Reshaping a minibinder against a Flavobacteriaceae DUF386 protein

The starting design is a 93-residue minibinder that lays three strands and the start of its first helix against a DUF386 domain-containing protein from Flavobacteriaceae. All structures and outcomes here are computed from models of the two proteins together, and none is measured.

Target: MVLDTLKNCDTYSKLHHRMEAAFQFLQKEDLQQIDEGTYEIDGKDCFAIVMAYTTKPKESGFSEAHYKYIDIHYTISGSEKVGVATLEKQQPTEVNKEKDYAFYNCKTQDFILPEGSFMVLFPQDIHQTGIQIEGPKSLKKVVVKVNVQ

Starting design: QETFKSRLDLAKYLSEVAEERFEKKGRKVGPFINNRQPSFVIFSMGVRRKDGSVTALLYELDAKPEEITEEDVEEVVEAFEELFEEVEEEEEQ

This is the structural model for those sequences.
Amino acid sequence: MVLDTLKNCDTYSKLHHRMEAAFQFLQKEDLQQIDEGTYEIDGKDCFAIVMAYTTKPKESGFSEAHYKYIDIHYTISGSEKVGVATLEKQQPTEVNKEKDYAFYNCKTQDFILPEGSFMVLFPQDIHQTGIQIEGPKSLKKVVVKVNVQ
Amino acid sequence: QETFKSRLDLAKYLSEVAEERFEKKGRKVGPFINNRQPSFVIFSMGVRRKDGSVTALLYELDAKPEEITEEDVEEVVEAFEELFEEVEEEEEQ
Repeated sequence: MVLDTLKNCDTYSKLHHRMEAAFQFLQKEDLQQIDEGTYEIDGKDCFAIVMAYTTKPKESGFSEAHYKYIDIHYTISGSEKVGVATLEKQQPTEVNKEKDYAFYNCKTQDFILPEGSFMVLFPQDIHQTGIQIEGPKSLKKVVVKVNVQ
Repeated sequence: QETFKSRLDLAKYLSEVAEERFEKKGRKVGPFINNRQPSFVIFSMGVRRKDGSVTALLYELDAKPEEITEEDVEEVVEAFEELFEEVEEEEEQ
């Protein structure tokens, strides 16, 4: 797991051969005004999902991991907590390889992901997004999906 | 069938239907939309038990967010209603 501000993204550009393209998408001048939707960067190998939602209590959500994609979560506006745990011996409660998820009911450590910051989540990073800090708050974010291959 | 312009509009409608259906029982947590992928949507809802714990239901619809209809929302709310009934029965024993 990586947590940093977008201005430091070059430190991580060699984590994958598509990381530079992923960060270039996040550095777009009009990102603040981008509409919700799905945006191709390199077909299905790299794409962005722009979304807005309201944060919620940790106990009302669930943890997950992905098999086929690295996630880059970037907060455009607002703030959320992200619960993270490294996958070791935890057993998934549900697996769907076609939809690229496994769900987990396990303890996580919470990190604040504020506006202008990103988090990189690899397949071993069990995570729960959308956790409220001080009650429900709206946020807008980007998730860039980078195929691990 | 009517669809929704955004995940936020869908979440607002879902919340309104659930509030009307359950008449502010005070024990519901949510409902919420979990924006995962462009090809499916996961809803979550919980019931707060008398001991303070939350029993949650995940309900997945295999449809794009823009394809979700009011009828689909009714299906989700019915599943949440069943969860309430199950928890209430367990707590009465």

Binder Ile42 and Leu58 rest on target Phe62 and Phe103, while binder Phe32 covers target Lys56 and Ser60. Salt bridges link binder Arg36 to target Glu64, binder Arg48 to target Glu59, and binder Glu60 and Asp62 to target Lys99. Each round changes binder residues in the running best, initially this design.

Round 1. What follows from changing Arg7 to Glu, Phe32 to Arg, Pro38 to Gln and Phe40 to Trp?

Result: The variant scores far below the start and has no reliable pose. Originally, binder Arg7 grazes target Glu36, binder Pro38 meets target Thr38, and binder Phe40 lies against target Lys99 and Tyr101. Arginine at binder position 32 could repel target Lys56, but no change is tested alone.

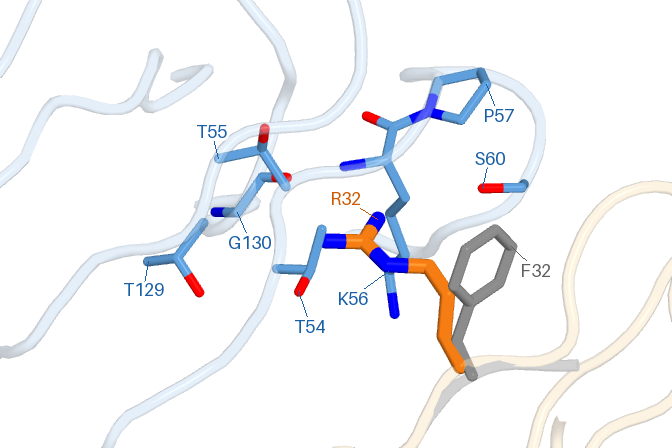
Phe32 to Arg, overlaid on the earlier pose near target Lys56 and Ser60, with the old side chain gray, the new one orange and target residues blue. The close-ups each come from a single predicted structure, whose polar contacts are dashed; the discussion ignores those that don't recur across predictions.

Round 2. How does the design fare with Phe32 to Leu and Phe40 to Leu, on its first and second strands?

Result: Predicted affinity is far lower, and the model cannot place the binder with confidence. Leucine stays hydrophobic but lacks a flat ring, so it may cover target Lys56 or Tyr101 less well.

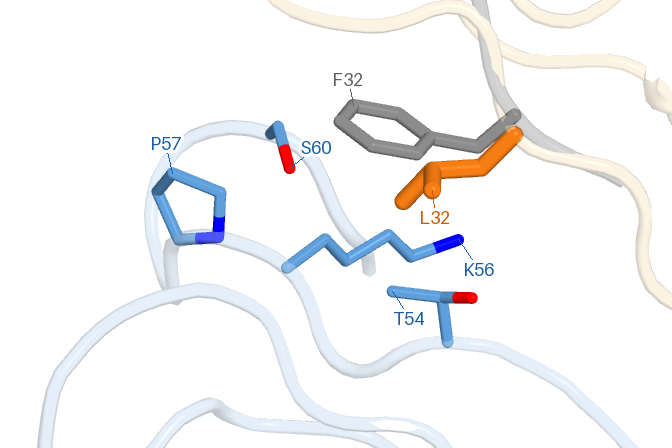
Phe32 to Leu, overlaid on the earlier pose near target Lys56 and Ser60.

Round 3. What about Phe32 to Leu with Gln37 to Met, both on the first strand?

Result: This is a much poorer predicted binder, with no dependable pose. Binder Gln37 only brushes target Ile49, Lys99 and Lys145. Suspicion falls on losing the binder's Phe32 ring, though methionine may contribute.

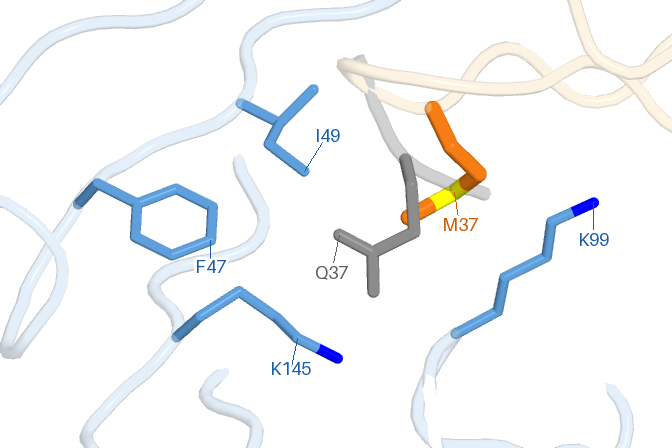
Gln37 to Met, overlaid on the earlier pose near target Ile49, Lys99 and Lys145.

Round 4. What is the effect of Ser6 to Gln, Asn34 to Ile and Ser44 to Tyr?

Result: The changes are predicted to impair binding severely, leaving the pose uncertain. Isoleucine cannot make binder Asn34's hydrogen bond to target Lys56. Binder Ser6 skims target Glu36, and binder Ser44 skims target Lys56 and Ser60, where tyrosine may be too large.

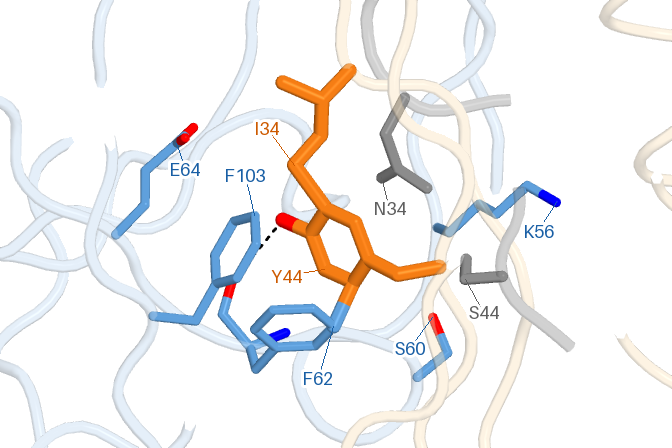
Ser44 to Tyr and Asn34 to Ile, with target Lys56, Ser60 and Phe62.

Round 5. What happens with Ile33 to Trp, Asn34 to Ile, Asn35 to Leu and Asp62 to Gln?

Result: The set is predicted to destabilize the complex greatly, and no convincing pose emerges. Binder Ile33 has no steady contact to lose, and binder Asn35 scarcely reaches target Met51. The likelier costs are binder Asn34's hydrogen bond and binder Asp62's salt bridge to target Lys99.

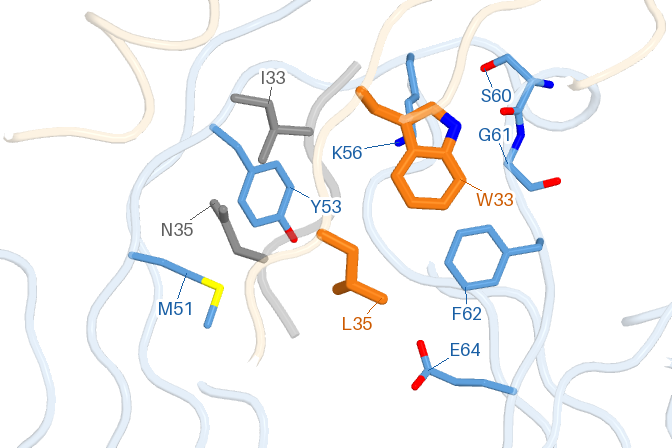
Asn35 to Leu and Ile33 to Trp, overlaid on the earlier pose near target Met51, Tyr53 and Glu64.

Round 6. What comes of Gly30 to Asp, Asn34 to Gln and Arg36 to Leu on the first strand, with Gly46 to Ala on the second?

Result: The variant scores above the start and becomes the running best, keeping all four changes. Neither glycine had a steady contact. Now binder Asp30 forms a salt bridge with target Lys56 and a hydrogen bond with target Ser60, which binder Ala46 also touches. The longer binder Gln34 exchanges the bond to target Lys56 for bonds to target Glu64 and the backbone of target Phe62.

Binder Leu36 gives up the salt bridge to target Glu64, but the pose shifts and binder Asn35 hydrogen-bonds to that residue. The new polar contacts plausibly outweigh the loss, though the credit cannot be divided.

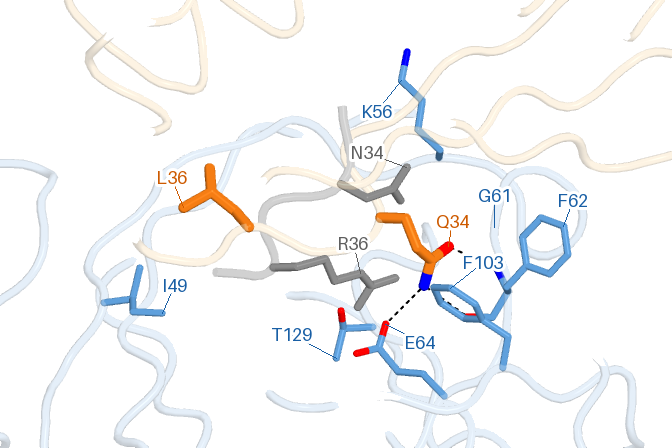
Asn34 to Gln and Arg36 to Leu, with target Ile49, Phe62 and Glu64.

Round 7. How do Ser6 to Asn, Ser15 to Trp, Phe32 to Gln and Pro38 to Ile compare?

Result: Predicted affinity falls far below the running best, with no trustworthy pose. Both serines are marginal contacts. However, binder Phe32 lies on target Tyr53 and Lys56, and binder Pro38 on target Thr38 and Phe47. Losing the aromatic ring or the rigid loop residue could disturb that fit.

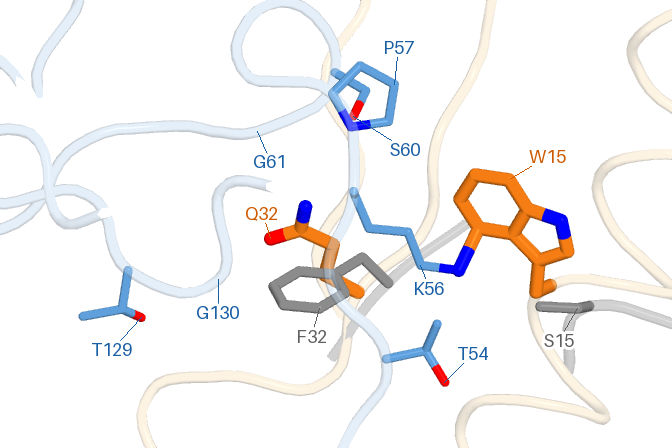
Phe32 to Gln and Ser15 to Trp, with target Thr54, Lys56 and Ser60.

Round 8. What does Arg7 to Glu, in the first helix, do alongside Phe40 to Leu?

Result: The pair scores far below the running best, and its placement is unresolved. Binder Arg7 now touches target Glu36 and makes a backbone hydrogen bond with it, a bond glutamate could keep. Leucine may poorly replace the ring against target Lys99 and Tyr101.

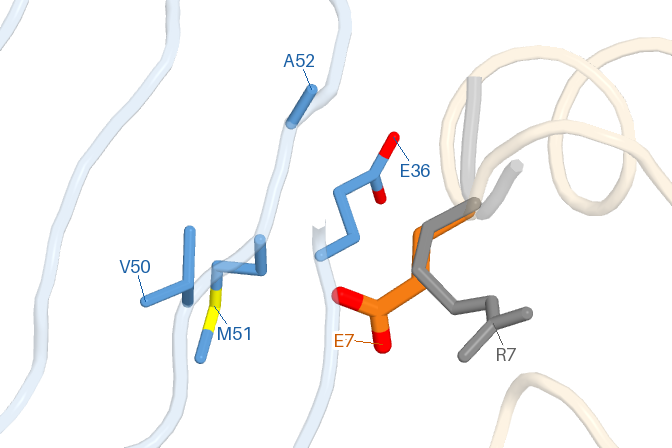
Arg7 to Glu, with target Glu36, Met51 and Ala52.

Round 9. And Arg7 to Glu alongside Leu58 to Ile, on the third strand?

Result: This is a far poorer predicted binder, lacking a reliable pose. Isoleucine branches closer to the backbone than leucine and may fit target Phe62 and Phe103 less well, but the two changes cannot be separated.

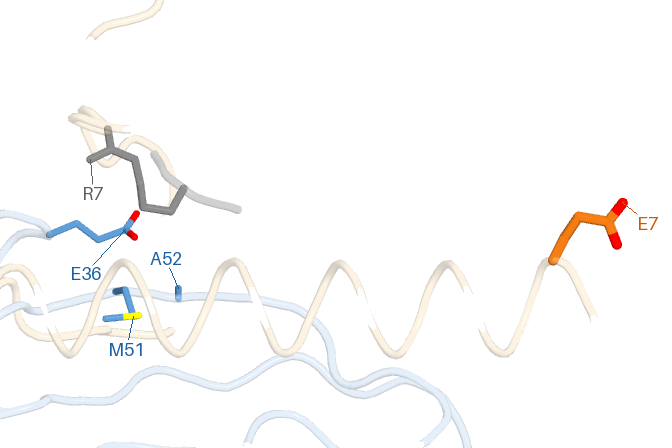
Arg7 to Glu, overlaid on the earlier pose near target Glu36, Met51 and Ala52.

Round 10. What follows from Phe40 to Tyr, Leu57 to Phe, Glu60 to Tyr and Asp62 to Tyr?

Result: These are predicted to impair binding heavily, and the pose is uncertain. Binder Leu57 only grazes target Phe62. The tyrosines, meanwhile, remove both salt bridges to target Lys99 and add bulk nearby, which probably matters more.

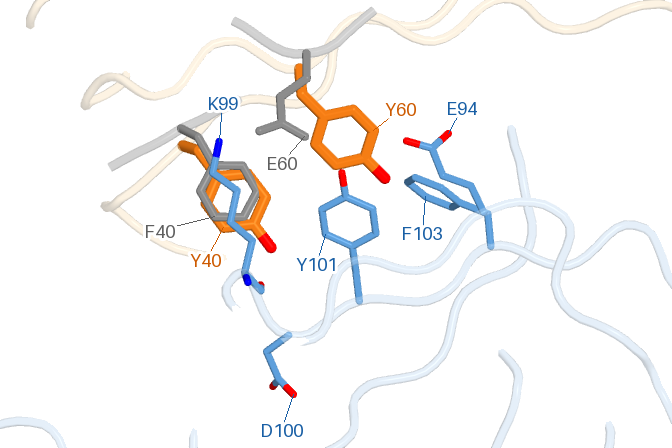
Glu60 to Tyr and Phe40 to Tyr, overlaid on the earlier pose near target Lys99 and Tyr101.

Round 11. What about Asp30 to Lys, Phe32 to Tyr, Gln34 to Phe and Phe40 to Asn?

Result: The variant scores far lower and cannot be placed confidently. Lysine puts a positive charge where aspartate paired with target Lys56, phenylalanine lacks glutamine's hydrogen-bonding amide, and asparagine removes the ring beside target Tyr101. Any of these could be responsible.

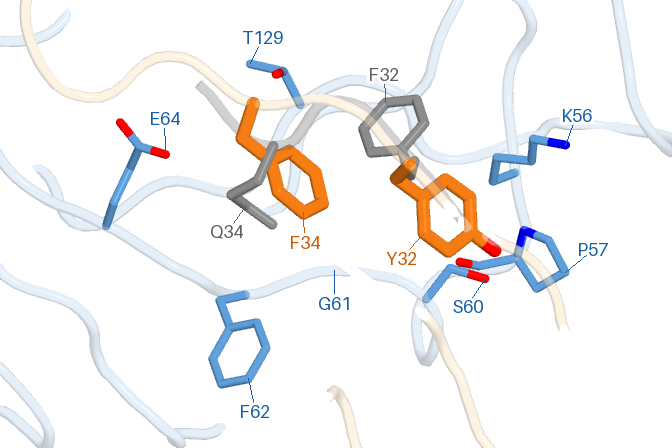
Gln34 to Phe and Phe32 to Tyr, overlaid on the earlier pose near target Lys56, Phe62 and Glu64.

Round 12. What happens with Arg7 to Glu, Arg27 to Leu in a loop, and Ala56 to Thr on the third strand?

Result: Predicted affinity is much higher, and all three changes enter the running best. Binder Glu7 keeps the backbone bond to target Glu36 despite their like charges, meets target Met51, and hydrogen-bonds to the backbone of target Ala52. Binder Thr56 retains alanine's contact with target Phe62 and adds a hydrogen bond to the backbone of target Glu59. Binder position 27 has no steady contact before or after.

The new backbone bonds may explain the gain. Since glutamate at binder position 7 is tolerated here, its earlier setbacks probably depended on the accompanying changes.

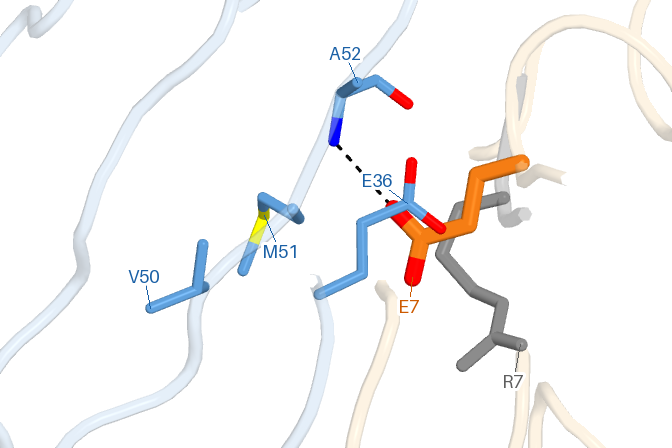
Arg7 to Glu, with target Glu36, Met51 and Ala52.

Round 13. How does the design respond to Leu8 to Gly, Thr56 to Ser and Glu60 to Val?

Result: The changes are predicted to destabilize the complex sharply, leaving no credible pose. Glycine removes the side chain lying on target Ala52, Tyr53 and Ser138, and may loosen the helix. Valine can neither pair with target Lys99 nor hydrogen-bond to target Tyr101. Serine keeps a hydroxyl and seems the mildest change.

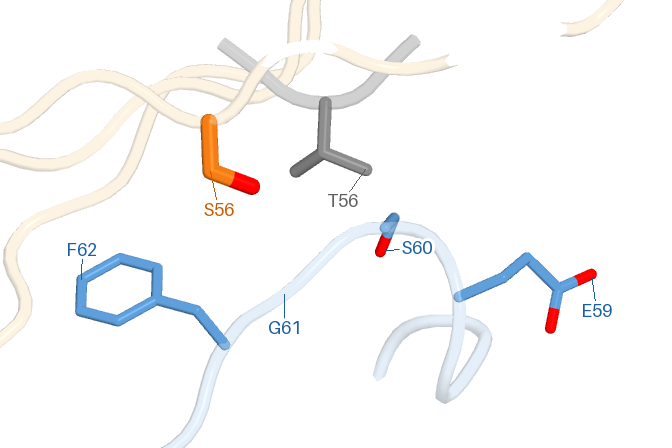
Thr56 to Ser, with target Glu59, Ser60 and Phe62.

Round 14. What comes of Gln34 to Tyr, Ser44 to Val and Glu60 to Asp, one on each of the three strands?

Result: The variant scores far below the running best. Binder Tyr34 hydrogen-bonds to target Glu64 and Thr129 but loses the bond to the backbone of target Phe62. Binder Val44 touches target Phe62 but loses serine's bond to the backbone of target Ser60. Binder Asp60 keeps the salt bridge while sitting near the like charge of target Glu94. Binder Glu7 also loses its bond to target Ala52, so lost backbone bonds are a plausible cause.

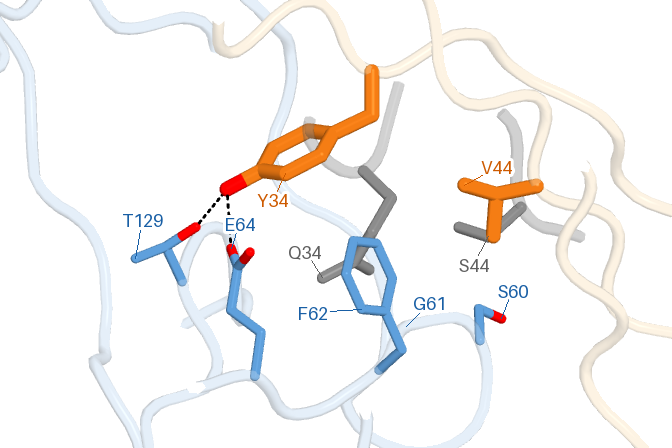
Gln34 to Tyr and Ser44 to Val, with target Ser60, Phe62, Glu64 and Thr129.

Round 15. What do Glu7 to Gln and Leu8 to Ile do in the first helix?

Result: The pair is predicted to improve binding, and both join the running best. Binder Gln7 keeps glutamate's contacts without placing a negative charge beside target Glu36. Binder Ile8 holds target Ala52 but loses target Tyr53 and Ser138. Relief of repulsion is the likelier explanation, though it is not isolated.

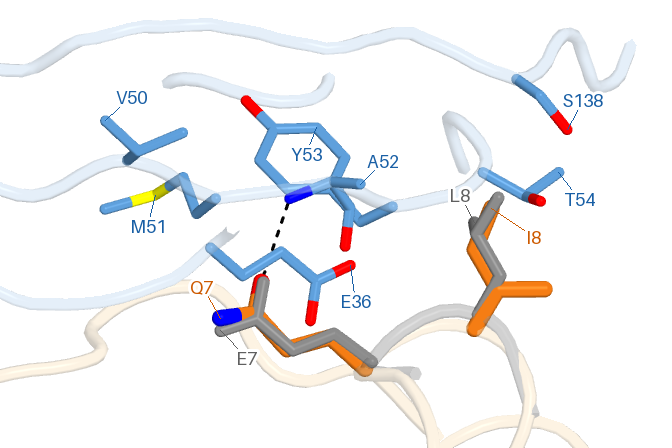
Glu7 to Gln and Leu8 to Ile, with target Glu36, Ala52 and Tyr53.

Round 16. What is the effect of Gln7 to Glu, Gln37 to Met and Leu58 to Ile?

Result: This is a much poorer predicted binder, with no dependable pose. The negative charge returns near target Glu36, and the side chain on target Phe62 and Phe103 changes shape. Either could hurt, as could methionine near target Ile49 and Lys145.

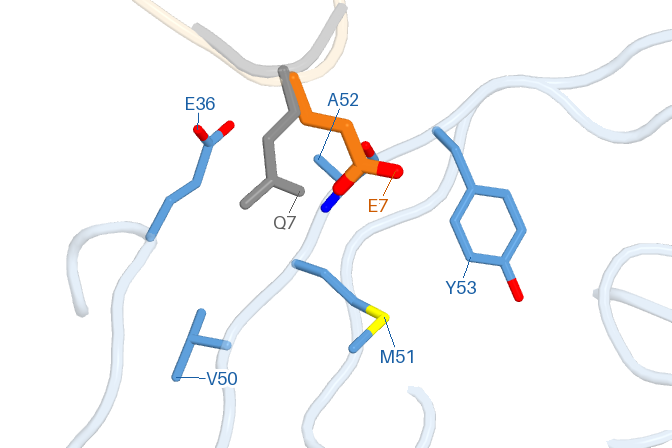
Gln7 to Glu, overlaid on the earlier pose near target Glu36 and Ala52.

Round 17. What follows from Phe32 to Ser, Gln34 to Ala, Arg48 to His and Thr56 to His?

Result: Predicted affinity is lower. Binder Ser32 keeps target Lys56 but loses target Tyr53, Ser60 and Gly130. Binder Ala34 loses the bond to the backbone of target Phe62, and binder His48 the salt bridge to target Glu59. Binder His56 preserves the bond to that glutamate's backbone. The thinner interface fits the decline, but the contacts do not explain why it is milder than with other replacements of binder Phe32.

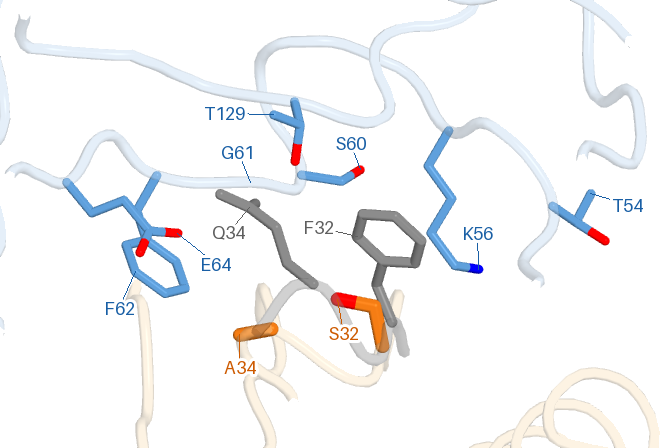
Phe32 to Ser and Gln34 to Ala, with target Lys56, Ser60 and Phe62.

Round 18. What happens with Gln7 to Glu, Gln37 to Met and Met45 to Val?

Result: The variant scores far below the running best, and the pose shifts. Binder Glu7 again sits near the like charge of target Glu36. Binder Met37 gains a firmer contact with target Ile49, while binder Val45 loses a faint one with target Ser60. Binder Phe32 leaves target Tyr53 and Gly130, and binder Asp30 loses its backbone bond to target Ser60. Repulsion and the shift may both contribute.

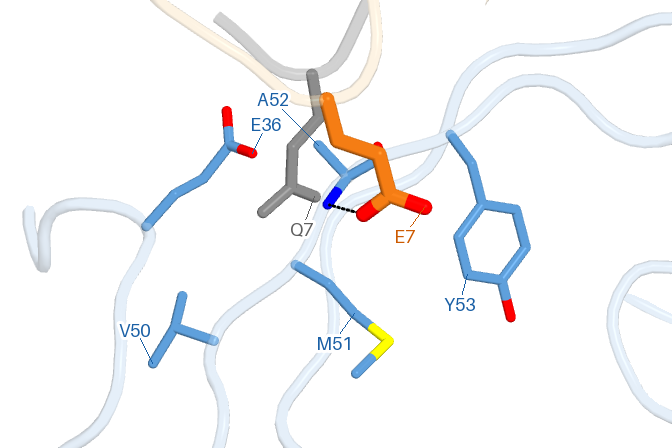
Gln7 to Glu, with target Glu36, Ala52 and Tyr53.

The best design overall comes from round 15. It scores far above the start and has a confidently modelled interface. Its net changes are Arg7 to Gln, Leu8 to Ile, Arg27 to Leu, Gly30 to Asp, Asn34 to Gln, Arg36 to Leu, Gly46 to Ala and Ala56 to Thr.

Final design: QETFKSQIDLAKYLSEVAEERFEKKGLKVDPFIQNLQPSFVIFSMAVRRKDGSVTTLLYELDAKPEEITEEDVEEVVEAFEELFEEVEEEEEQ

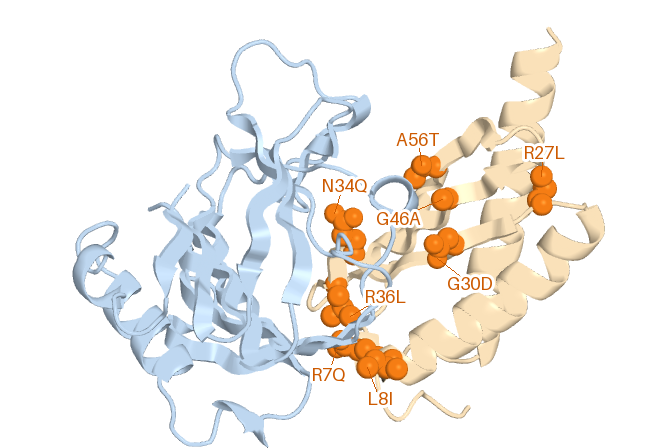
The whole final complex, with the target pale blue, the binder pale orange and side chains that differ from the start as orange spheres.

The predictions favor a hydrophobic center, with binder Ile42 and Leu58 on target Phe62 and Phe103, flanked by binder Phe32 against target Tyr53 and Lys56 and binder Phe40 against target Lys99 and Tyr101. They favor matched charges around it: binder Asp30 for target Lys56, binder Arg48 for target Glu59, and binder Glu60 and Asp62 for target Lys99. Binder positions 7, 34, 44 and 56 suit neutral polar side chains, here Gln, Gln, Ser and Thr, with hydrogen bonds to the target's backbone.

Because changes always come in groups, the cautions are inferences. The predictions argue against replacing either phenylalanine, putting isoleucine at binder position 58, placing bulky or nonpolar groups at binder positions 34 and 44, removing the acids near target Lys99, or swapping the glutamine beside target Glu36 for an acid.